A nanobody against a Sigma-E family sigma factor

The starting design is a nanobody (VHH) modelled against the helices and adjoining loops of an RNA polymerase sigma-70 factor of the Sigma-E family. All structures and binding changes here are computed predictions, unconfirmed by experiment.

Target sequence: MRGGDREAEFREYVLADRSRLMRTAMLLTAGDVHTAEDLVQTACTRVYVHWHRIRHEGAGPYAHRILVNAFLDERRRAGRHPEVVTAETFEPRLSDEADPADLLTVRRALLDLAPRQRAVLVLRYFQDLDVATCARILDCTEGTVKSQTAKALRRLKDLMGDDTAGDRARDTATDPATGSS

Starting nanobody: QVQLVETGGGLVQTGGSLRLSCKASGRINSNFALGWFRQAPGKERDFVAKINWFIGYTTYADSVKGRFTISRDNASNMVYLLMNNLKPEDTAVYYCAAVDLLTGKGFSEDEIDYWGQGTQVTVSS

In silico complex, binder last:
């Protein structure tokens, strides 16, 4: 029954890493939980199919590569139809580390980024993956990763509020009519 | 020009707690990530935790997740690391670190813009 050993090893990997993959997917999809779950399932399925090879080479980075590519492929296939954010969309918390109101504002701004720029920002800014790993995931140069991170972050800040030297750092959108108290 | 000054290190028993503070002087803006690295004797400097100043998003090393909490106070330019359930392997010099994310850099040791001088944390058996 050698198949049971493979499945047990794989199940332990999934239990250890699924929440990180789900967090990445939720950021990529800006809170679309159903799409995020589909992306994670795709990544986990590909990890399972290739388990013998990748368990020695790093399942986590491979899973992230598959997750990001599946997201970019989905956006390319659906690119004739813009992503929709409605007032009725209920979004579960991405993490217990951040204020829920700030996360909603971040999610709205992420939707306005082009899919590849969103992916670069998520990997570098939110997941803190190193430049070399991101370059492999995105199939580009390290210089491109660095420049695209800077561009994506500037765009995110523009969408969420002005942040010039010595300016206010208020980025909480508690009331759309004001940035006051 | 940013200066980082750590306080709060010391000697503590296994299972104890400490709170490290890092005061950032100079121009800190919403584009920065701030956080902590640590270096045990004879070892490389390892990531502990970071917080993205802009939105307060936090990331932790697996070895400290669930035990350590990073937080910030924008008004005072302070970053805190609350360390609970300390273990002897947490013994290290803890360094506050900052990076300007707009330059395309991330929160990795080789890309950090500013380092503090470090504060010693010693966890006795």
């Amino acid at each position: 029954m050698r198949g049971g050993d493979r499945e047990a090893e794989f199940r332990e990997y999934v239990l250890a890493d699924r929440s990180r993959l789900m967090r990445t997917a939720m950021l990529l999809t800006a809170g679309d939980v159903h799409t995020a779950e589909d992306l994670v399932q795709t990544a986990c399925t590909r990890v399972y199919v290739h388990w013998h090879r990748i368990r020695h080479e790093g399942a986590g980075p491979y899973a992230h590569r598959i997750l990001v590519n599946a997201f970019l492929d989905e956006r390319r296939r659906a690119g004739r139809h813009p992503e929709v954010v409605t007032a009725e969309t209920f979004e579960p918390r991405l993490s217990d580390e951040a204020d829920p109101a700030d996360l909603l504002t971040v999610r709205r701004a992420l939707l306005d980024l082009a899919p590849r720029q969103r992916a670069v920002l998520v990997l570098r800014y939110f997941q803190d993956l190193d430049v070399a790993t991101c370059a492999r995931i995105l199939d580009c140069t390290e210089g491109t990763v660095k420049s695209q991170t800077a561009k994506a972050l500037r765009r995110l800040k523009d969408l969420m509020g002005d942040d010039t030297a010595g300016d206010r750092a208020r980025d909480t959108a508690t009331d759309p009519a004001t940035g006051s108290s | 020009q940013v200066q980082l000054v750590e306080t709060g290190g010391g000697l503590v028993q296994t299972g104890g707690s400490l709170r490290l503070s890092c005061k950032a002087s100079g121009r800190i803006n919403s584009n920065f990530a701030l956080g902590w690295f640590r270096q045990a004797p004879g070892k490389e400097r390892d990531f502990v935790a970071k917080i993205n100043w802009f939105i307060g998003y936090t990331t932790y090393a697996d070895s400290v997740k669930g035990r350590f909490t990073i937080s910030r106070d924008n008004a005072s330019n302070m970053v805190y690391l609350l360390m609970n359930n300390l273990k002897p392997e947490d013994t290290a010099v803890y360094y506050c670190a900052a990076v300007d994310l707009l330059t395309g850099k991330g929160f990795s040791e080789d890309e950090i813009d500013y380092w503090g001088q470090g504060t010693q944390v010693t966890v006795s058996s």

Residues are numbered sequentially along each chain. In CDR1, S30 and N31 hydrogen-bond to target K157. In CDR2, K50 lies against target D128, N52 bonds to the backbone of target Y125, and F54, I55 and Y57 cover a largely nonpolar surface that includes target V106, F126, L156 and M160. CDR3 rests L101 on target Y125 and L102 on target L153, while its backbone bonds to target R124 and D128.

The first mutant, G56→S/E111→Q, is predicted to bind better than the start. Binder position 56 only grazes the target before and after. E111 has no stable partner, whereas Q111 lies against target D130 and hydrogen-bonds to it, plausibly because an amide can approach a carboxylate that would repel glutamate. The nanobody also shifts, pairing its G104 backbone with that of target V131. The replacements are not tested separately, and both pass into the running best.

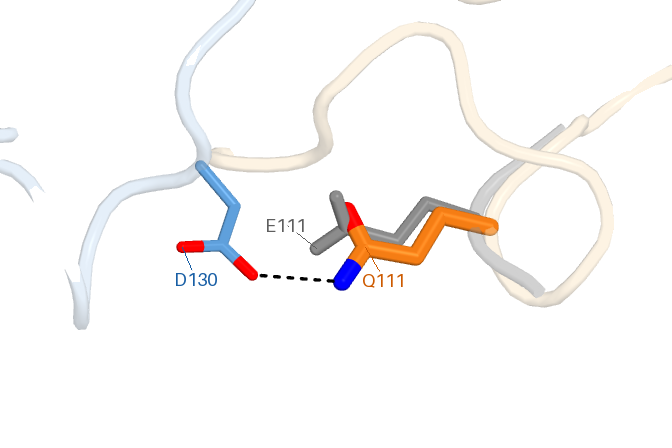
E111→Q beside target D130, with the old binder laid onto the new pose, the old side chain gray, the new one orange and the target blue. Only one of the repeated predictions is pictured each time, with dashes for its possible hydrogen bonds; a bond that most other predictions lack is treated as absent in the text.

With Y57→D/G104→I, predicted affinity decreases sharply, and the calculation cannot place the nanobody reliably. In the running best, the Y57 ring sits against target L27, L94 and F126, an oily setting for a short carboxylate. Isoleucine may also crowd the backbone pairing between binder G104 and target V131. Either replacement could be responsible.

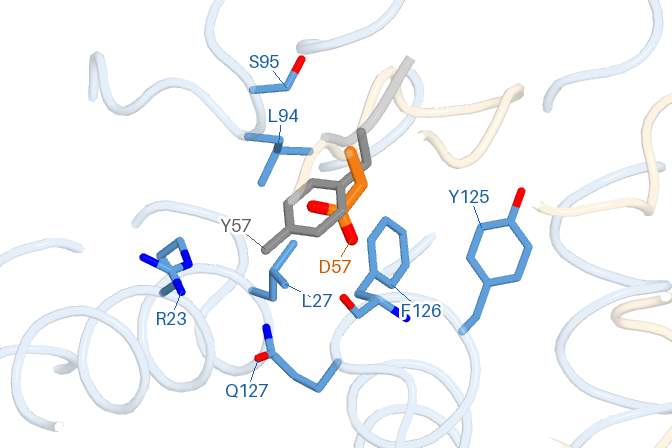
Y57→D laid onto the earlier pose, among target L27, L94 and F126.

K50→F/T58→Q is strongly disfavored by the calculation. No dependable complex emerges, so any explanation rests on the old contacts. Binder K50 forms a salt bridge with target D128, which phenylalanine cannot do, while T58 merely brushes target S95 and D96. The lost charge pair is the likelier cause, though it is not isolated.

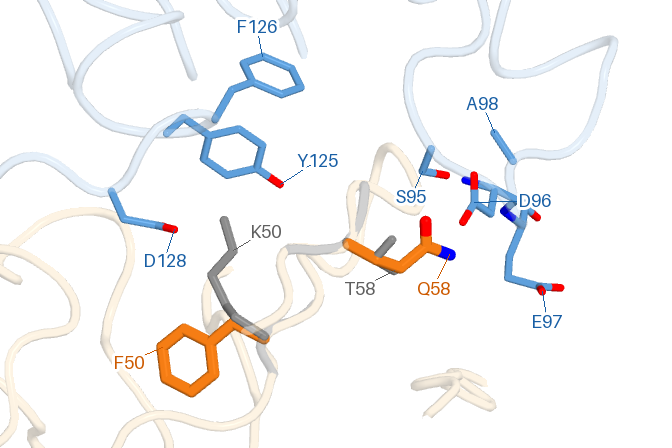
K50→F/T58→Q laid onto the earlier pose, with target S95, D96, F126 and D128.

The single replacement S56→D is predicted to bind far worse, leaving the binding mode unresolved. The serine makes only glancing contact with target A98, but target E97 and D102 are nearby, and an added carboxylate is probably repelled by them. Even a position that contributes little contact can restrict which charge is acceptable.

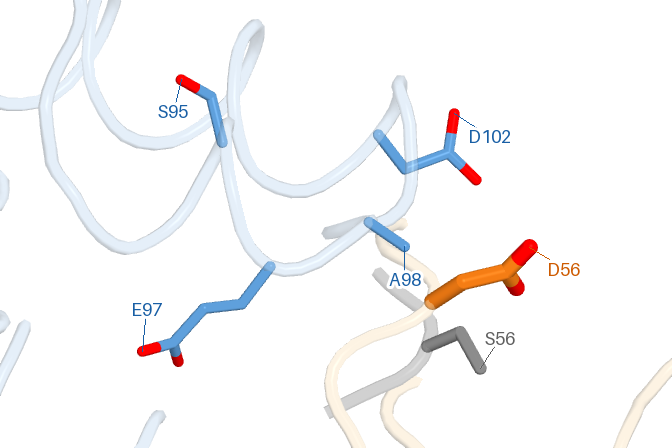
S56→D near target S95, E97, A98 and D102.

S30→W leaves predicted affinity about level. The serine hydrogen-bonds to target K157; the tryptophan gives up that bond and lies across target L153 and K157. Added nonpolar contact appears to offset the polar loss, and the running best keeps serine.

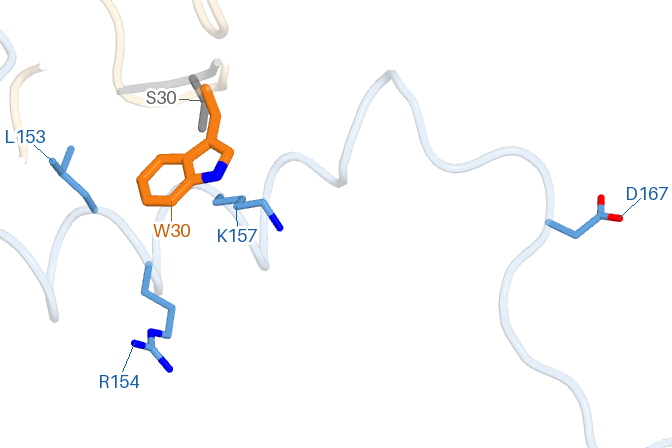
S30→W beside target L153, R154 and K157.

For Y57→I, the decrease in predicted affinity is large, and no trustworthy pose is found. Isoleucine is hydrophobic, but it is shorter and branches close to the backbone. Spanning target L27, L94 and F126 therefore seems to take the reach and flat face of a ring, beyond nonpolar character alone.

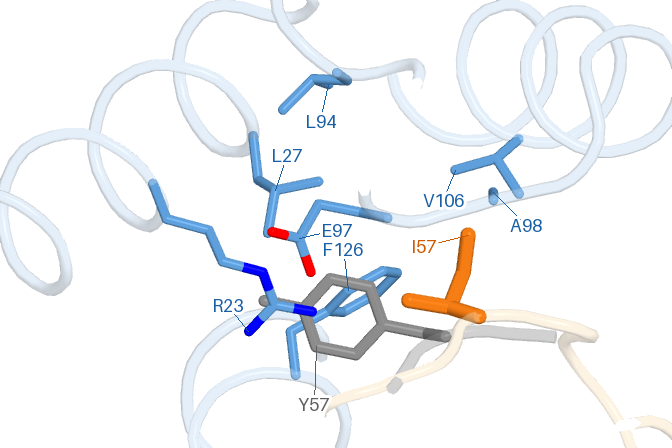
Y57→I among target R23, L27, L94 and F126.

The mutant N31→F/L101→M is heavily disfavored by the calculation, and its placement is uncertain. Beforehand, binder N31 skims target L153 and K157, while L101 rests on target Y125 and bonds through its backbone to target R124. A bulky ring or a longer, more flexible chain might disturb this fit, but the contacts do not show which matters.

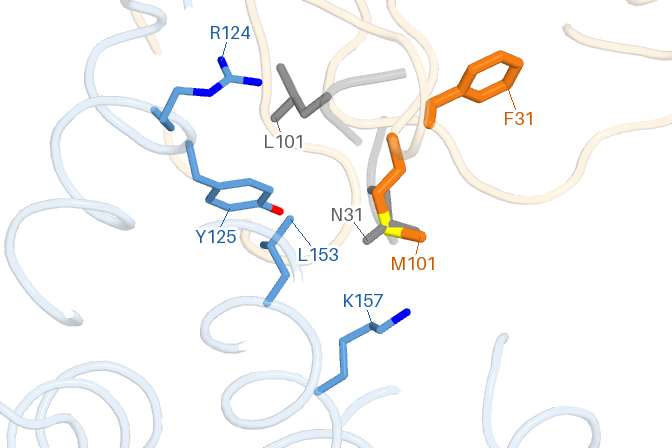
N31→F/L101→M laid onto the earlier pose, with target R124, Y125, L153 and K157.

Predicted affinity increases with N29→D/F54→Y. Binder position 29 has no lasting contact in either form. F54 touches target L156, K157 and M160, whereas Y54 retains only M160, so local contacts do not explain the gain. It may come from a shift in pose that bonds binder S56 to target D102 and the T58 backbone to target E97, although S30 lets go of target K157. Both replacements are carried forward.

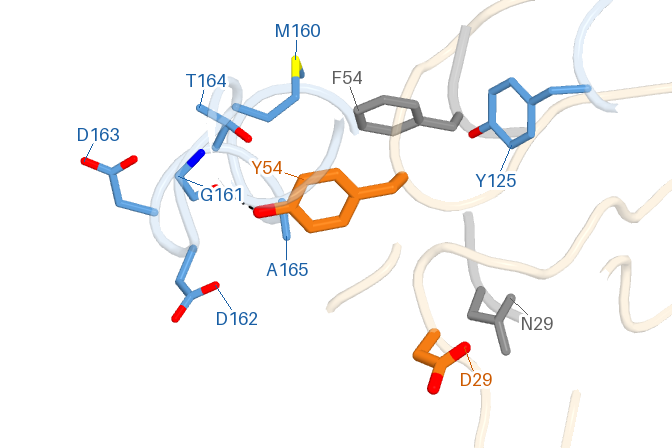
N29→D/F54→Y, with target Y125, M160, G161 and D162.

K50→N/I55→K is predicted to bind much worse than this new running best, with no credible arrangement on the target. Asparagine cannot keep the salt bridge to target D128. Lysine at binder position 55 brings a charge to where isoleucine nestles against target V106, L156 and M160, and burying it would probably be costly even with target D102 close by. Both changes may contribute.

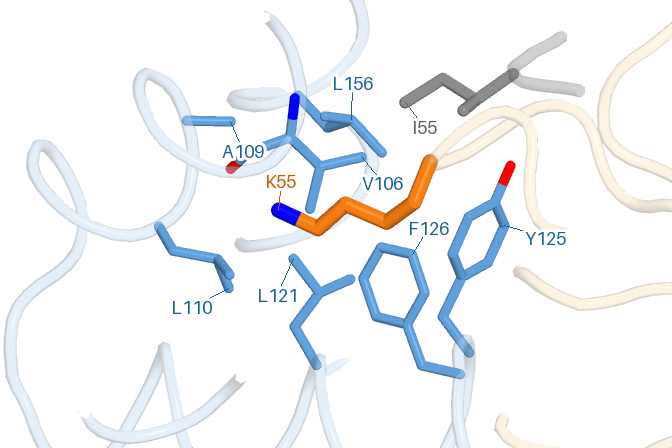
I55→K laid onto the earlier pose, among target V106, Y125, F126 and L156.

The pair A33→S/N52→K is favored by the calculation. Binder A33 has no regular partner, but S33 hydrogen-bonds to target D128. K52 preserves the asparagine's packing and backbone bond with target Y125 and adds a salt bridge to D128. Together with binder K50, they surround that carboxylate with positive charge and hydrogen-bond donors, a likely source of the gain. The pose adjusts so that binder S30 and N31 bond to target K157, and both replacements join the running best.

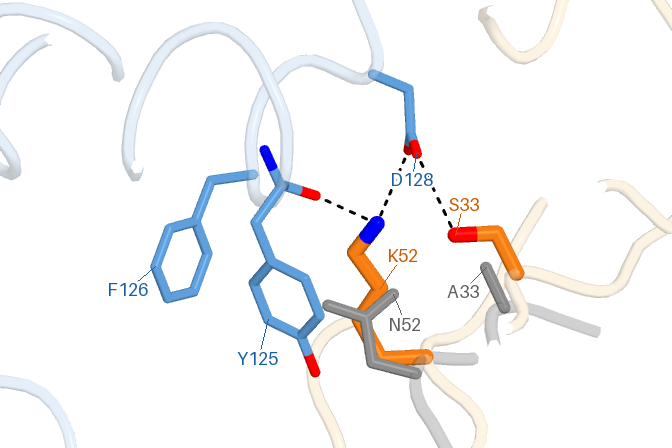
A33→S/N52→K beside target Y125, F126 and D128.

With K52→M alone, predicted affinity decreases steeply. Methionine still lies against target Y125 but offers no salt bridge to target D128. As the nanobody moves, S33 also loses its bond to D128, and S30 and N31 release target K157. Since methionine is similar to lysine in length, the comparison suggests that the charged, hydrogen-bonding tip is what counts.

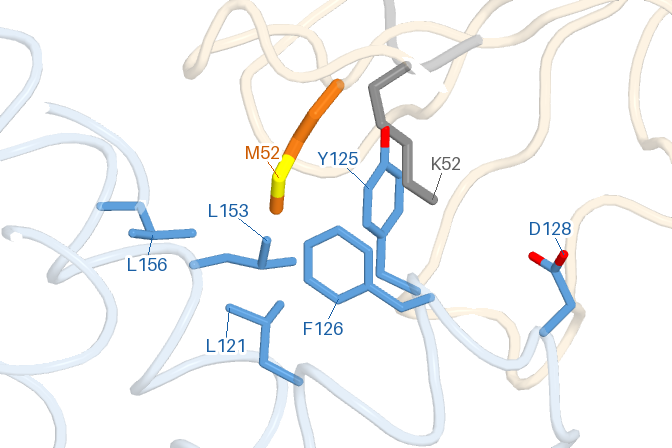
K52→M with target Y125, F126, D128 and L156.

N31→L/K50→N is predicted to bind worse. Leucine forfeits the bond from binder N31 to target K157 and finds no substitute, while N50 holds target D128 by a hydrogen bond in place of a salt bridge. In the altered pose, binder F32 settles against target R124, Y125 and L153, but the bonds from S30 to target K157 and from T58 to target S95 disappear. The new packing apparently does not repay these losses.

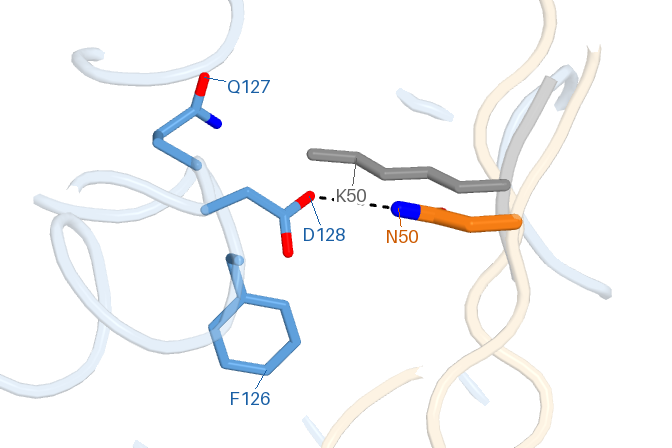
K50→N beside target F126, Q127 and D128.

The calculation is essentially indifferent to L101→I. Both isomers contact target R124, Y125 and L153, and both make the same backbone hydrogen bond to R124. The site seems to tolerate this modest change in shape, and leucine stays.

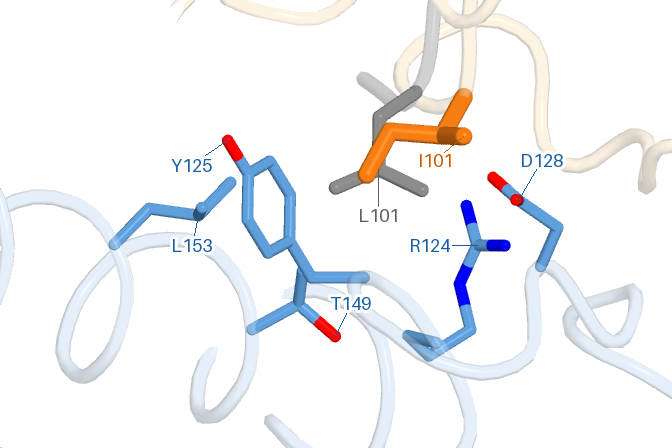
L101→I among target R124, Y125 and L153.

T58→K is predicted to bind about as well as the running best. Lysine keeps the threonine's backbone bond to target S95, adds backbone pairing with target D96 and E97, and forms a salt bridge to E97, which binder Y60 also engages. The richer contacts do not explain the flat result; perhaps they only replace equally good bonds to water. Threonine is retained.

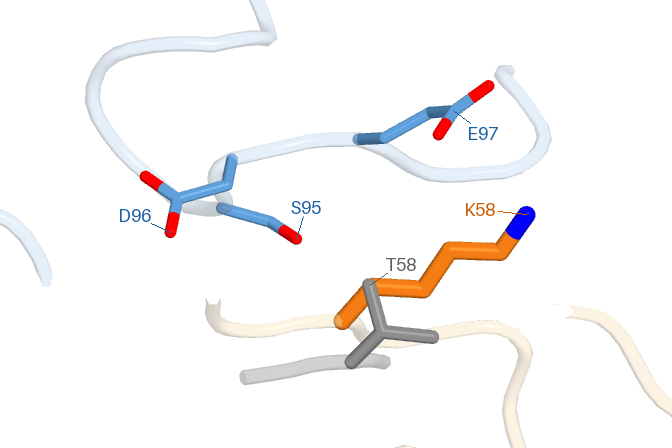
K58 from the replacement T58→K, alongside target S95, D96 and E97.

For Y54→W/L101→Y, predicted affinity decreases. Binder W54 covers target L156 and M160, where tyrosine makes only slight contact with M160. Y101 leaves target L153 and hydrogen-bonds to target D128. However, the nanobody is displaced, and S30, N31 and S33 lose their bonds to target K157 and D128. One or both larger rings may be gaining local contact at the expense of CDR1.

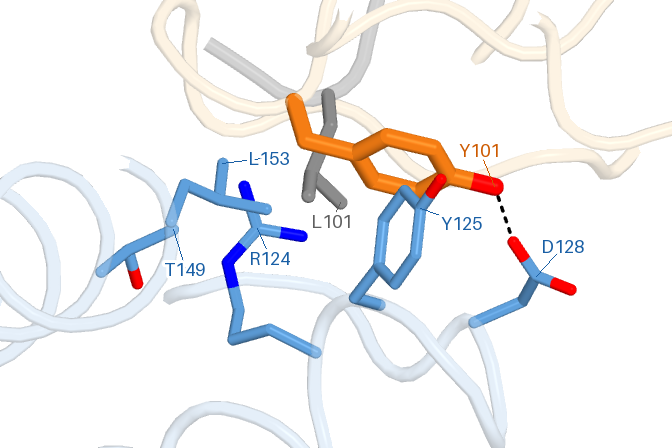
L101→Y with target R124, Y125, D128 and L153.

L102→R is predicted to bind better and becomes the running best. Neither side chain has a persistent contact with the target. Elsewhere, binder T59 gains contact with target R23, while N31 loses its bond to target K157, I55 leaves target Y125 and L101 leaves target L153. These contacts do not account for the improvement.

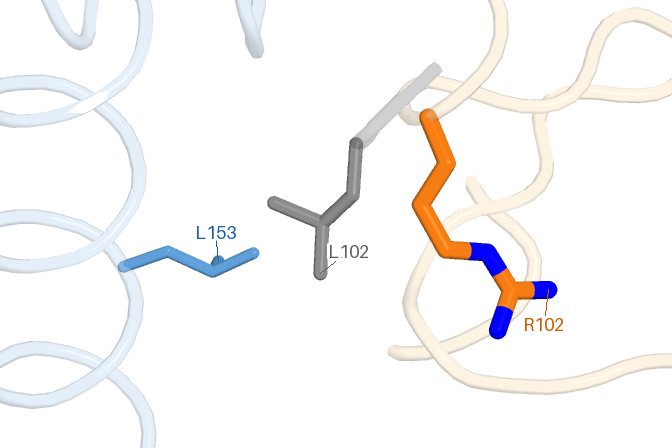
L102→R near target L153.

S56→Q/Q111→M brings no appreciable change in predicted affinity and is not adopted. Binder S56 only skirts the target here, whereas Q56 bonds through its backbone to target D102. M111 remains against target D130 but lacks the glutamine's hydrogen bond. The effects may cancel, or both positions may simply accept a range of uncharged side chains.

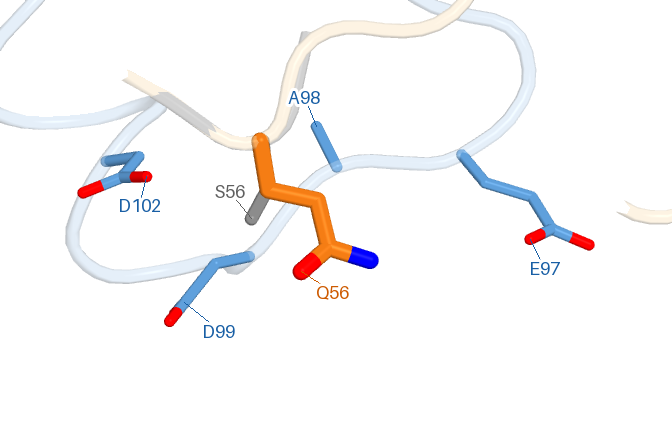
S56→Q near target E97, A98, D99 and D102.

The mutant Y57→F/L101→T is disfavored by the calculation. In a shifted pose, binder F57 keeps target L27 and F126 but exchanges target L94 for R23 and E97. T101 preserves the backbone bond to target R124 without the leucine's packing against it. The missing hydroxyl, the smaller side chain at 101, or both could underlie the decrease.

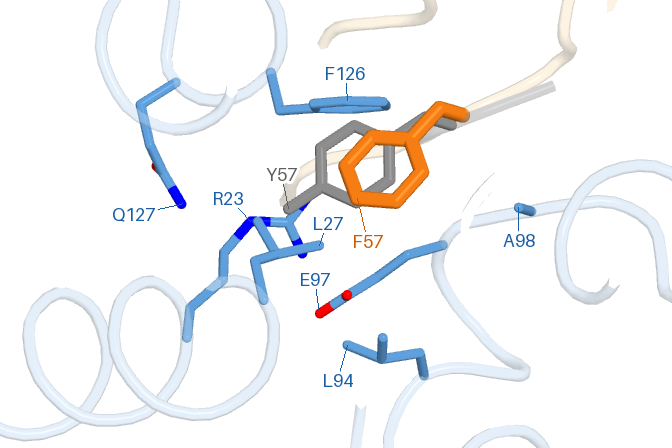
Y57→F among target R23, L27, L94, E97 and F126.

The best design overall carries N29→D/A33→S/N52→K/F54→Y/G56→S/L102→R/E111→Q. It is predicted to bind far better than the start, and its interface is modelled with confidence.

Final nanobody: QVQLVETGGGLVQTGGSLRLSCKASGRIDSNFSLGWFRQAPGKERDFVAKIKWYISYTTYADSVKGRFTISRDNASNMVYLLMNNLKPEDTAVYYCAAVDLRTGKGFSEDQIDYWGQGTQVTVSS

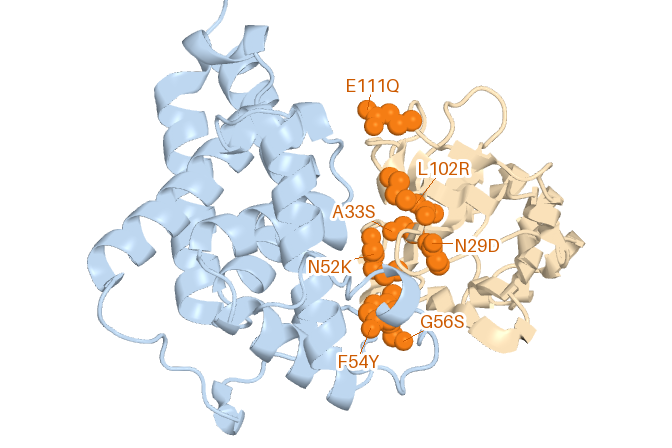
The whole final complex, with the target pale blue, the binder pale orange and the side chains that differ from the start as orange spheres.

The predictions favor a binder organized around target D128, with lysines at binder positions 50 and 52 and a small hydrogen-bond donor at 33. The evidence is most direct for K52. Beside this polar center they favor nonpolar cover: tyrosine at 57 across target L27, L94 and F126, an aliphatic residue at 55, and a ring such as tyrosine at 54 against target M160. In CDR3, leucine or isoleucine suits position 101 and an uncharged residue suits 111 beside target D130, while the loop's backbone bonds to target R124, D128 and V131. Arginine is favored at binder position 102 for reasons the contacts leave open.

The same predictions argue against an acid at binder position 56, methionine in place of the lysine at 52, and loss of the ring at 57. Less certainly, because they appear only in paired replacements, they discourage removing the charge at 50, adding one at 55, putting bulk at 104, and placing nonpolar residues at 31. Extra contacts alone do not reliably raise predicted affinity, so each replacement is best judged by its effect on the whole interface.